The target is a carboxypeptidase-like regulatory domain-containing protein from Psychroserpens sp., possibly just one domain of it, and the binder is a nanobody.

Target sequence: MNLDAQNTASKSANNVQESLLKGIVADENGPLLGVNILLKGTTTGTFTDEKGAFTFPKALKQGDVLVFSFVGYDTKEIKLVGNLTMLKVEMTSDLNEILGTVDTNTPYKSKRSKRRN

Starting nanobody: EVQLVESGGGLVQAGGSLRLSCAASGFTSSILNTYWYRQAPGKEREWVAAINRFGVTHYADSVKGRFTISRDNSKNTVYLQMNSLKPEDTAVYYCNVGALDRSGRPRSYWGQGTQVTVSS

This is the structural model for those sequences.
């Protein structure tokens, strides 16, 4: 909690909340809606929007581990290294658990599948 | 053992409102995401809205500003408040839940659906 008066006096340059990690999660067919992203060992997390995009709601540090979970995909853990401001994650699907056997028009896929109509 | 029951569907005139409920039971571990989907006759099922365990929400462009997804953890129930309804919103609405099974593996569960009919 940054209740210090000094922190509020320098709004633009010292607002460290503005440096939150952003990212994109996708598979080979495009961005993934609804990928759950958890800071391991905590109750803090978010999930991707329809463009596969997320902004993590808490400042992260080197060594933190993000857990990416999505139905029909292998869970992926990523340990943060360096000063990352943008993370690109590719998930590997388990094709045997995806809705239907070869239906590429499933509703939980990206809007690209929908546009084939 | 796991059950999802949608309710709150019905017939409503254009411009009206409905609130759908998705009541979950039989889950032994945390629900990760809850989604609403809809399917009109002869059409592909399409995503409408989502809320995750942290309360983050997302909406399809076609419903933004009109629909609100929310959750009551004490009742293990997710709601879809649908305002300013249009005939194009006519569909069977399905609740879909992503949750971990006993082995910690993400699984998908579907409800039976509830019919929403919007007359002009």
């Amino acid at each position: 909690m940054n209740l210090d008066a000094q922190n509020t006096a320098s709004k633009s340059a010292n607002n460290v909340q503005e440096s939150l990690l952003k990212g994109i999660v996708a598979d080979e067919n495009g961005p993934l809606l609804g990928v759950n992203i958890l800071l391991k060992g905590t109750t803090t997390g978010t999930f991707t929007d329809e463009k596969g995009a997320f902004t993590f709601p808490k400042a992260l540090k080197q060594g933190d581990v993000l857990v990416f979970s999505f139905v029909g995909y292998d869970t992926k853990e990523i340990k943060l290294v360096g000063n990352l401001t943008m993370l690109k994650v590719e998930m590997t699907s388990d094709l045997n658990e995806i809705l239907g056997t070869v239906d590429t028009n499933t509703p939980y896929k990206s809007k690209r599948s929908k546009r084939r109509n | 053992e796991v059950q999802l029951v949608e309710s709150g569907g019905g017939l409503v005139q254009a411009g009206g409102s409905l609130r759908l409920s998705c009541a979950a039971s039989g889950f032994t571990s945390s629900i990760l995401n809850t989604y609403w989907y809809r399917q009109a006759p002869g059409k592909e099922r399409e995503w409408v809205a989502a809320i995750n365990r942290f309360g983050v929400t997302h909406y399809a462009d076609s419903v933004k500003g009109r629909f609100t997804i929310s959750r009551d953890n004490s009742k293990n129930t997710v709601y879809l408040q649908m305002n300013s309804l249009k005939p194009e919103d006519t569909a069977v609405y399905y609740c879909n839940v992503g949750a971990l099974d006993r082995s910690g593996r993400p699984r998908s569960y579907w409800g039976q659906g509830t019919q929403v009919t919007v007359s002009s």

The target's site spans strand residues G34, N36, L38, G45 to D49 and S69, loop residues L33, T43, T44, E50, F70, V71 and D94, and helical E97. Numbering is sequential along each chain, not by an antibody scheme. Every structure and outcome here is computed, and none is measured in an assay.

What happens with R105->K in the nanobody's CDR3, where arginine forms a salt bridge with target D94? Predicted affinity increases, and this variant becomes the current lead. Lysine keeps the charge and the bridge, so the contacts leave the gain unexplained.

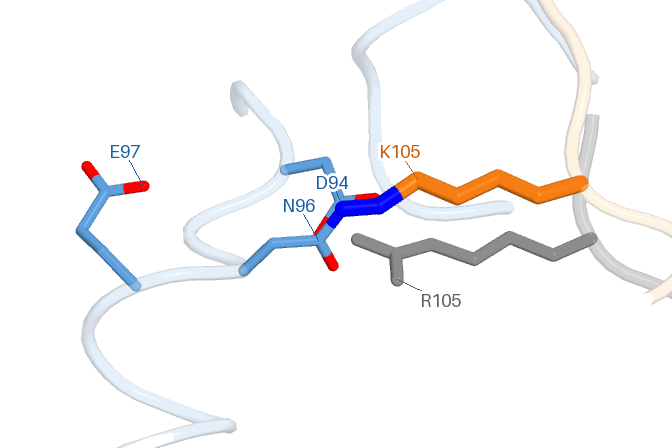
R105->K near target D94, N96 and E97, with the old side chain gray, the new one orange and the target blue. Here and below, any dashes link polar atoms that lie close in one sampled model; the text goes by what most predictions agree on, which may be fewer bonds.

How does Y35->T in CDR1 fare together with S108->V in CDR3? Y35 rests against target L33 and G34, while S108 grazes target V71. The variant scores far below the current lead, and no reliable binding pose emerges. Losing the tyrosine ring may leave a gap, but either mutation could be responsible.

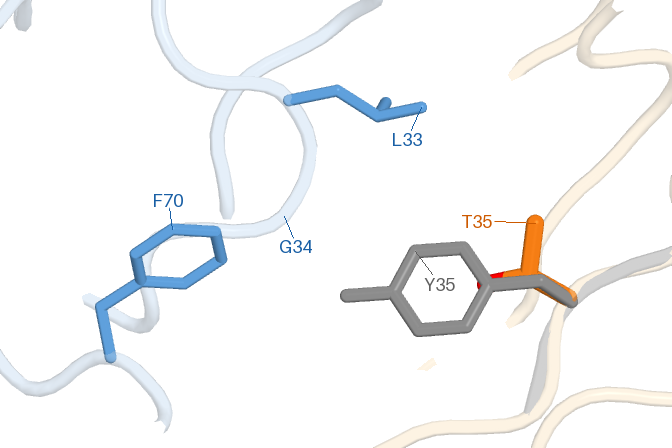
Y35->T overlaid on the earlier pose, near target L33, G34 and F70.

What about N33->I in CDR1, where asparagine hydrogen-bonds to target N36 and the G34 backbone and lies against F47? The modelled interface deteriorates sharply, leaving the nanobody's placement uncertain. Isoleucine cannot make those hydrogen bonds, and its branch close to the backbone may fit poorly.

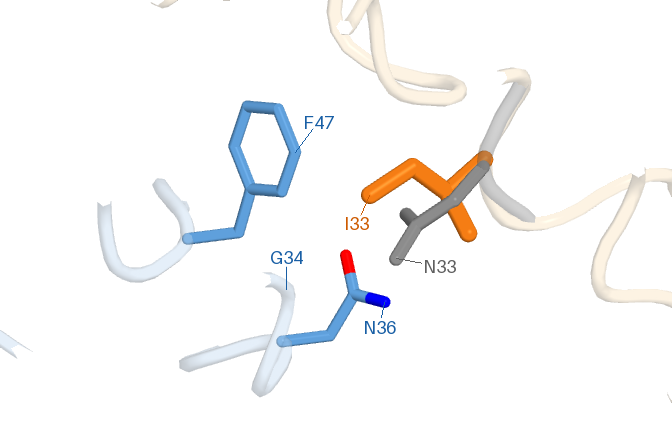
N33->I overlaid on the earlier pose, near target G34, N36 and F47.

What follows from Y59->F, which removes a hydroxyl from a CDR2 residue that just brushes target E50? Predicted affinity decreases. Phenylalanine makes no lasting contact with the target. The hydroxyl may suit this polar edge, though so faint a contact is weak evidence.

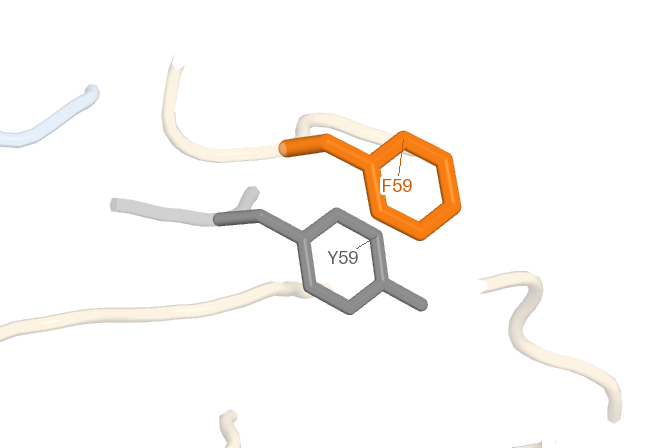
Y59->F, with no target residue close enough to be drawn.

How does the design respond to P106->L in CDR3, where proline sits against target V71? The modelled interface improves, and the mutation is kept. Leucine reaches target F70 as well as V71, and binder H58 gains contact with target T48, although the K105 salt bridge to target D94 disappears. Fuller coverage of a hydrophobic patch probably outweighs that loss.

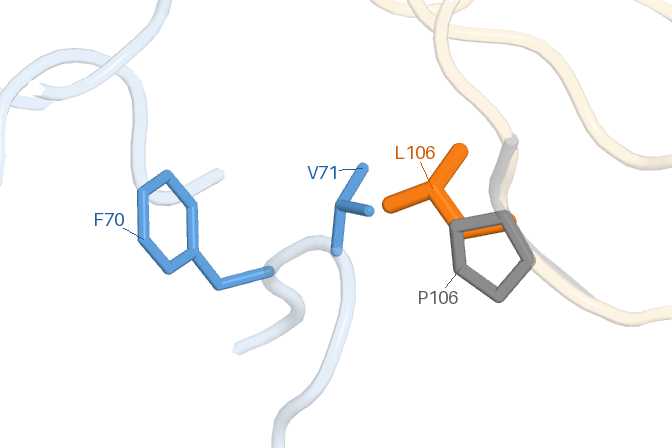
P106->L near target F70 and V71, with the old binder overlaid on the new pose.

What does N52->R do in CDR2? This asparagine hydrogen-bonds to target N36 and the T46 backbone and touches F47. The variant is expected to be a much weaker binder and has no dependable pose. A long, charged side chain probably cannot fit where a compact one meets the target's strands.

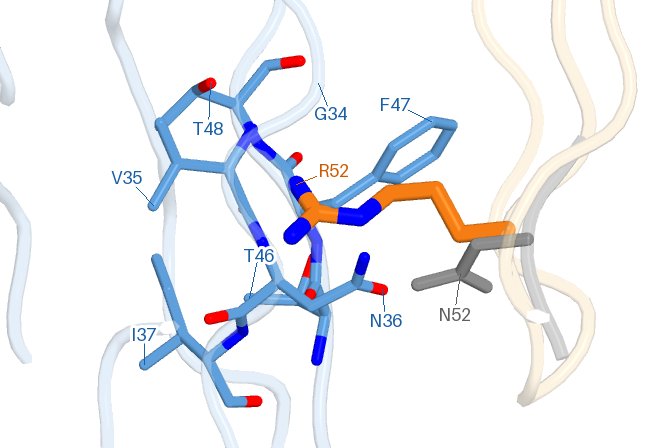
N52->R overlaid on the earlier pose, near target N36, T46 and F47.

And F54->K, at the CDR2 ring that nestles against target L38, T43, T44 and G45? The result is far inferior by the score, with no convincing bound arrangement. Lysine likely fails to replace the broad, flat surface of the ring, and it brings a charge to an uncharged patch.

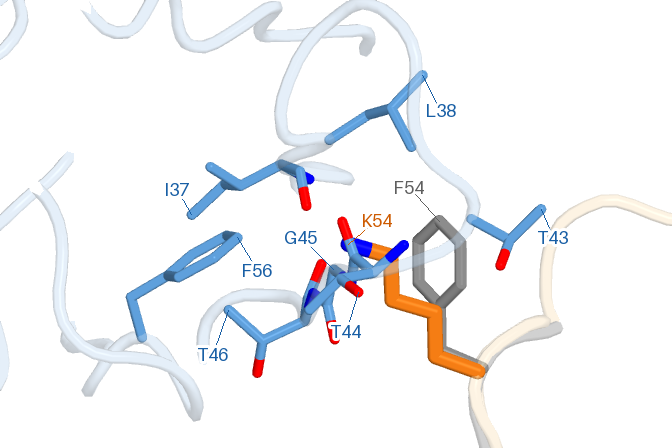
F54->K overlaid on the earlier pose, near target L38, T43, T44 and G45.

What comes of N96->L, at a CDR3 position with no persistent target contact? The variant scores below the current lead. Leucine does not engage the target either, while binder Y35 gains a hydrogen bond to the target's G34 backbone. These contacts do not explain the decline, which may involve the loop's own shape.

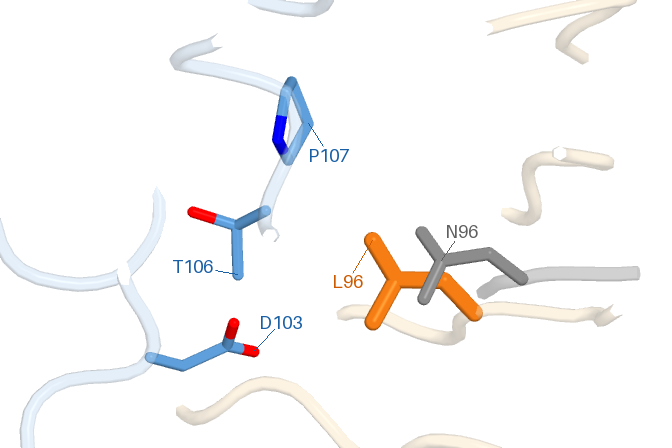
N96->L, shown with target D103, T106 and P107.

Next, what of L32->Y in CDR1, where leucine only skims target N36? The variant is expected to be a stronger binder and takes over as the current lead. Tyrosine settles against N36, and binder Y35 gains contact with target G34. The larger ring plausibly closes a gap along the target's strand.

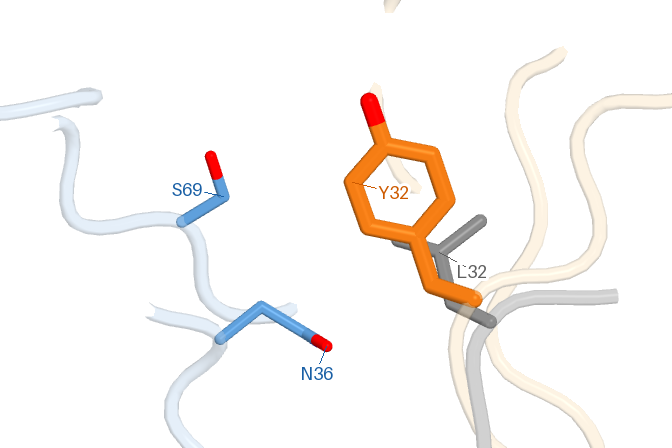
L32->Y near target N36 and S69.

How do G98->M and L106->T work out together in CDR3? G98 hardly meets target V71, whereas L106 now covers target S69, F70 and V71. Predicted affinity decreases steeply. Methionine reaches F70 and V71, but threonine retains only V71, and binder Y32 loses target N36. Crowding at 98, thinner coverage at 106, or both could be the cause.

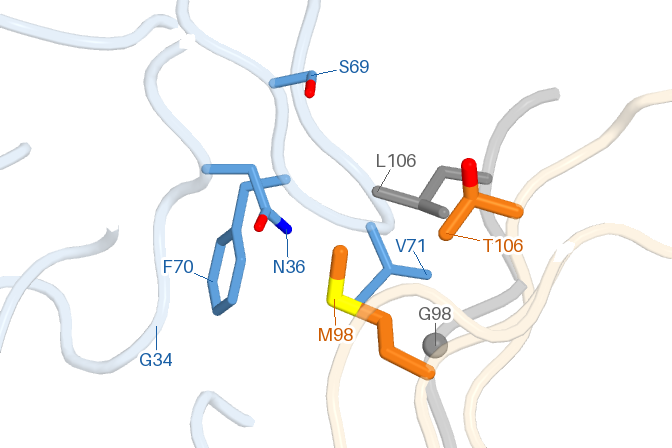
G98->M and L106->T near target N36, S69, F70 and V71.

What happens when Y32->L is paired with N52->M? Y32 leans on target N36, and N52 on target F47. The variant scores far below the current lead, without a trustworthy pose. Earlier leads docked with L32, which points to methionine as the cause of the lost pose. Like arginine, it may be too long for position 52.

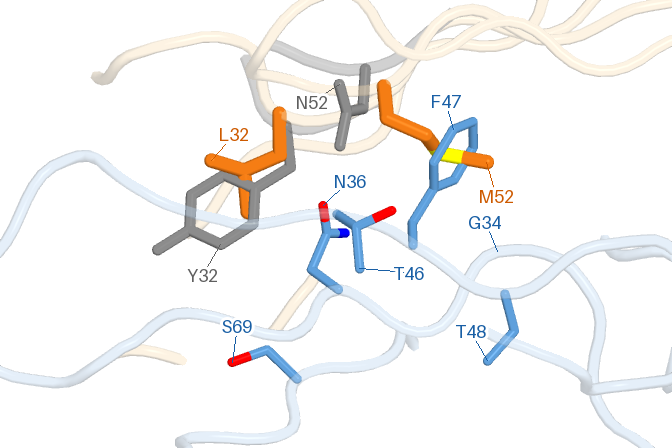
Y32->L and N52->M overlaid on the earlier pose, near target N36, T46 and F47.

What does K105->R do now that the lysine has no regular partner on the target? Predicted affinity is essentially unchanged, and the current lead keeps K105. Arginine finds no stable contact either, so lysine's earlier advantage seems to depend on the surrounding loop.

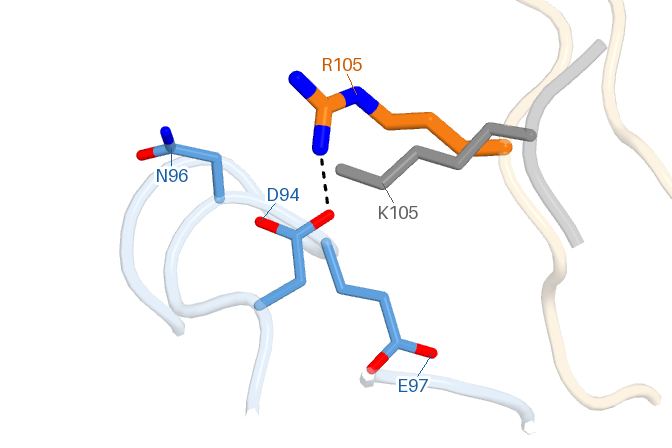
K105->R near target D94, N96 and E97.

How does S108->Y play out, given that this CDR3 serine only grazes target V71? The modelled interface deteriorates greatly. Tyrosine does press against V71, but the pose shifts: binder N33 loses its hydrogen bond to target N36, and binder Y35 loses target G34. The added bulk seems to gain local contact at the expense of CDR1.

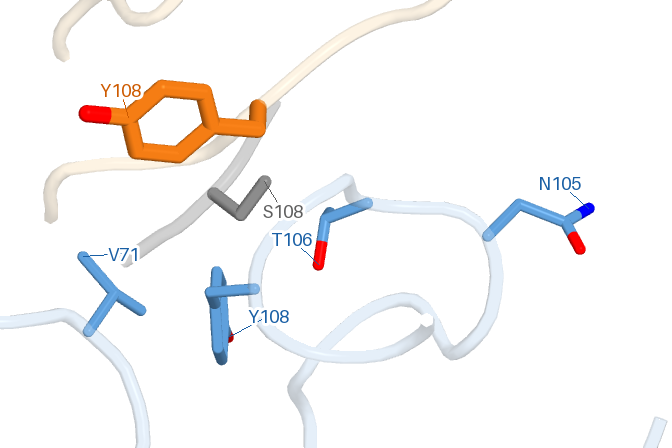
S108->Y near target V71, N105, T106 and Y108.

What results from N33->L in CDR1 combined with G98->T in CDR3? N33 hydrogen-bonds to target N36 and the G34 backbone and touches F47, while G98 lightly brushes target V71. The variant is superior by the score, and both mutations carry forward. Leucine gives up the hydrogen bonds but lies against G34 and F47, and threonine makes fuller contact with V71. Neither can be credited alone. Still, those bonds are dispensable in this setting, so isoleucine's trouble may have been its shape.

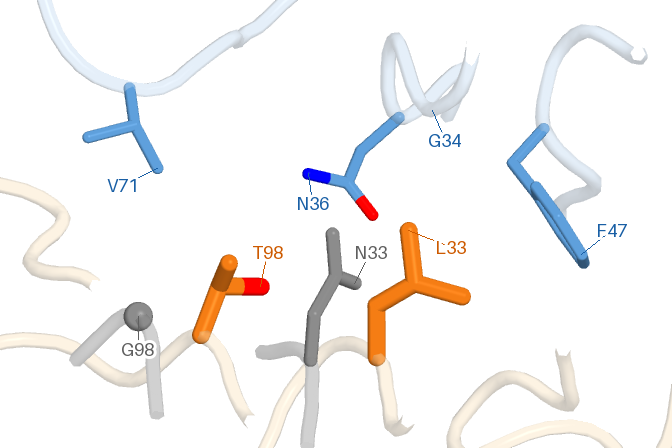
N33->L and G98->T near target G34, N36, F47 and V71.

What about L33->Y in the binder, replacing the leucine that rests on target G34 and F47? The variant is expected to be a far weaker binder, and its position on the target is unresolved. The ring is probably too large for a space that accepts asparagine or leucine.

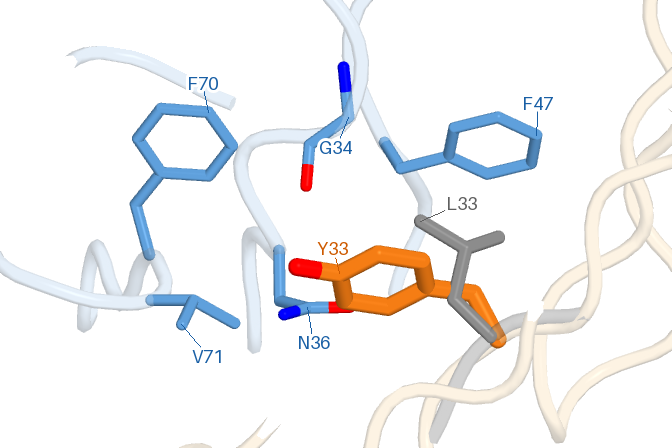
Binder L33->Y overlaid on the earlier pose, near target G34, N36 and F47.

What is the effect of F54->P on the CDR2 residue that covers target L38, T43, T44 and G45? Predicted affinity decreases sharply, and no credible pose is found. Proline, like lysine, lacks the broad aromatic face, and it may also distort the loop.

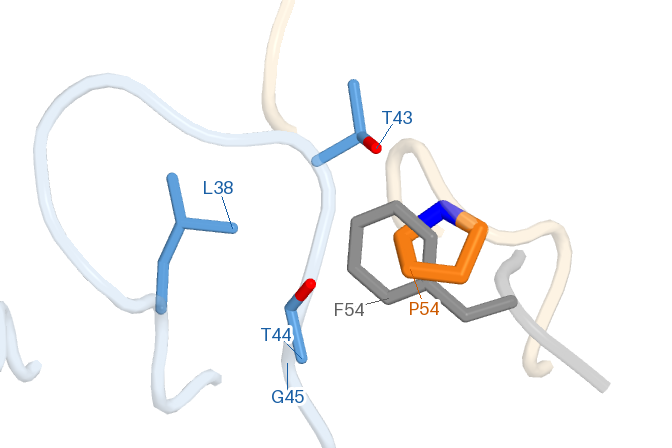
F54->P near target L38, T43, T44 and G45.

The best design overall carries L32->Y, N33->L, G98->T, R105->K and P106->L. It scores far above the starting nanobody, and its interface is predicted with confidence.

Final sequence: EVQLVESGGGLVQAGGSLRLSCAASGFTSSIYLTYWYRQAPGKEREWVAAINRFGVTHYADSVKGRFTISRDNSKNTVYLQMNSLKPEDTAVYYCNVTALDRSGKLRSYWGQGTQVTVSS

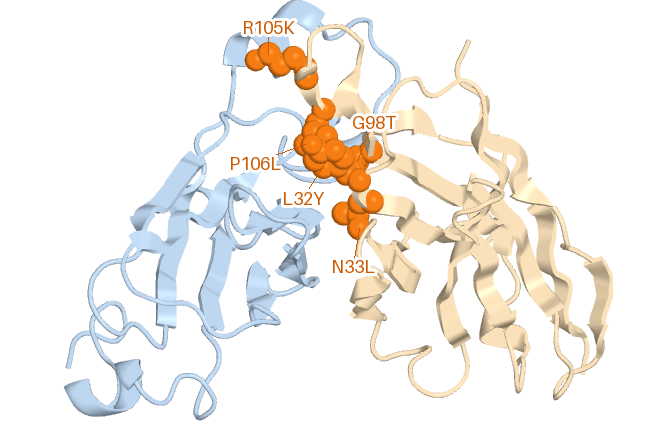
The final complex, with the target pale blue, the binder pale orange and side chains that differ from the start as orange spheres.

The predictions favor a binder that surrounds target F47 with snug side chains, here L33, A50, N52, V56 and H58, the last also hydrogen-bonding to the F47 backbone. They favor an aromatic ring at binder position 54 over target L38 and T43 to G45, and tyrosine at 32 against target N36. Binder Y35 and W47 cover target L33. The target's F70 and V71 patch suits leucine at binder 106, with the modest T98 alongside. At the edge, binder K105 and R107 form salt bridges with target D94 and E97 in the final model, though the K105 bridge comes and goes between designs.

The predictions disfavor long side chains at binder position 52, isoleucine or tyrosine at 33, lysine or proline at 54, and a bulky ring at 108. They also favor retaining Y59 and N96, despite little or no direct contact. Added hydrophobic surface appears to help where it fills a gap without displacing the rest of the interface.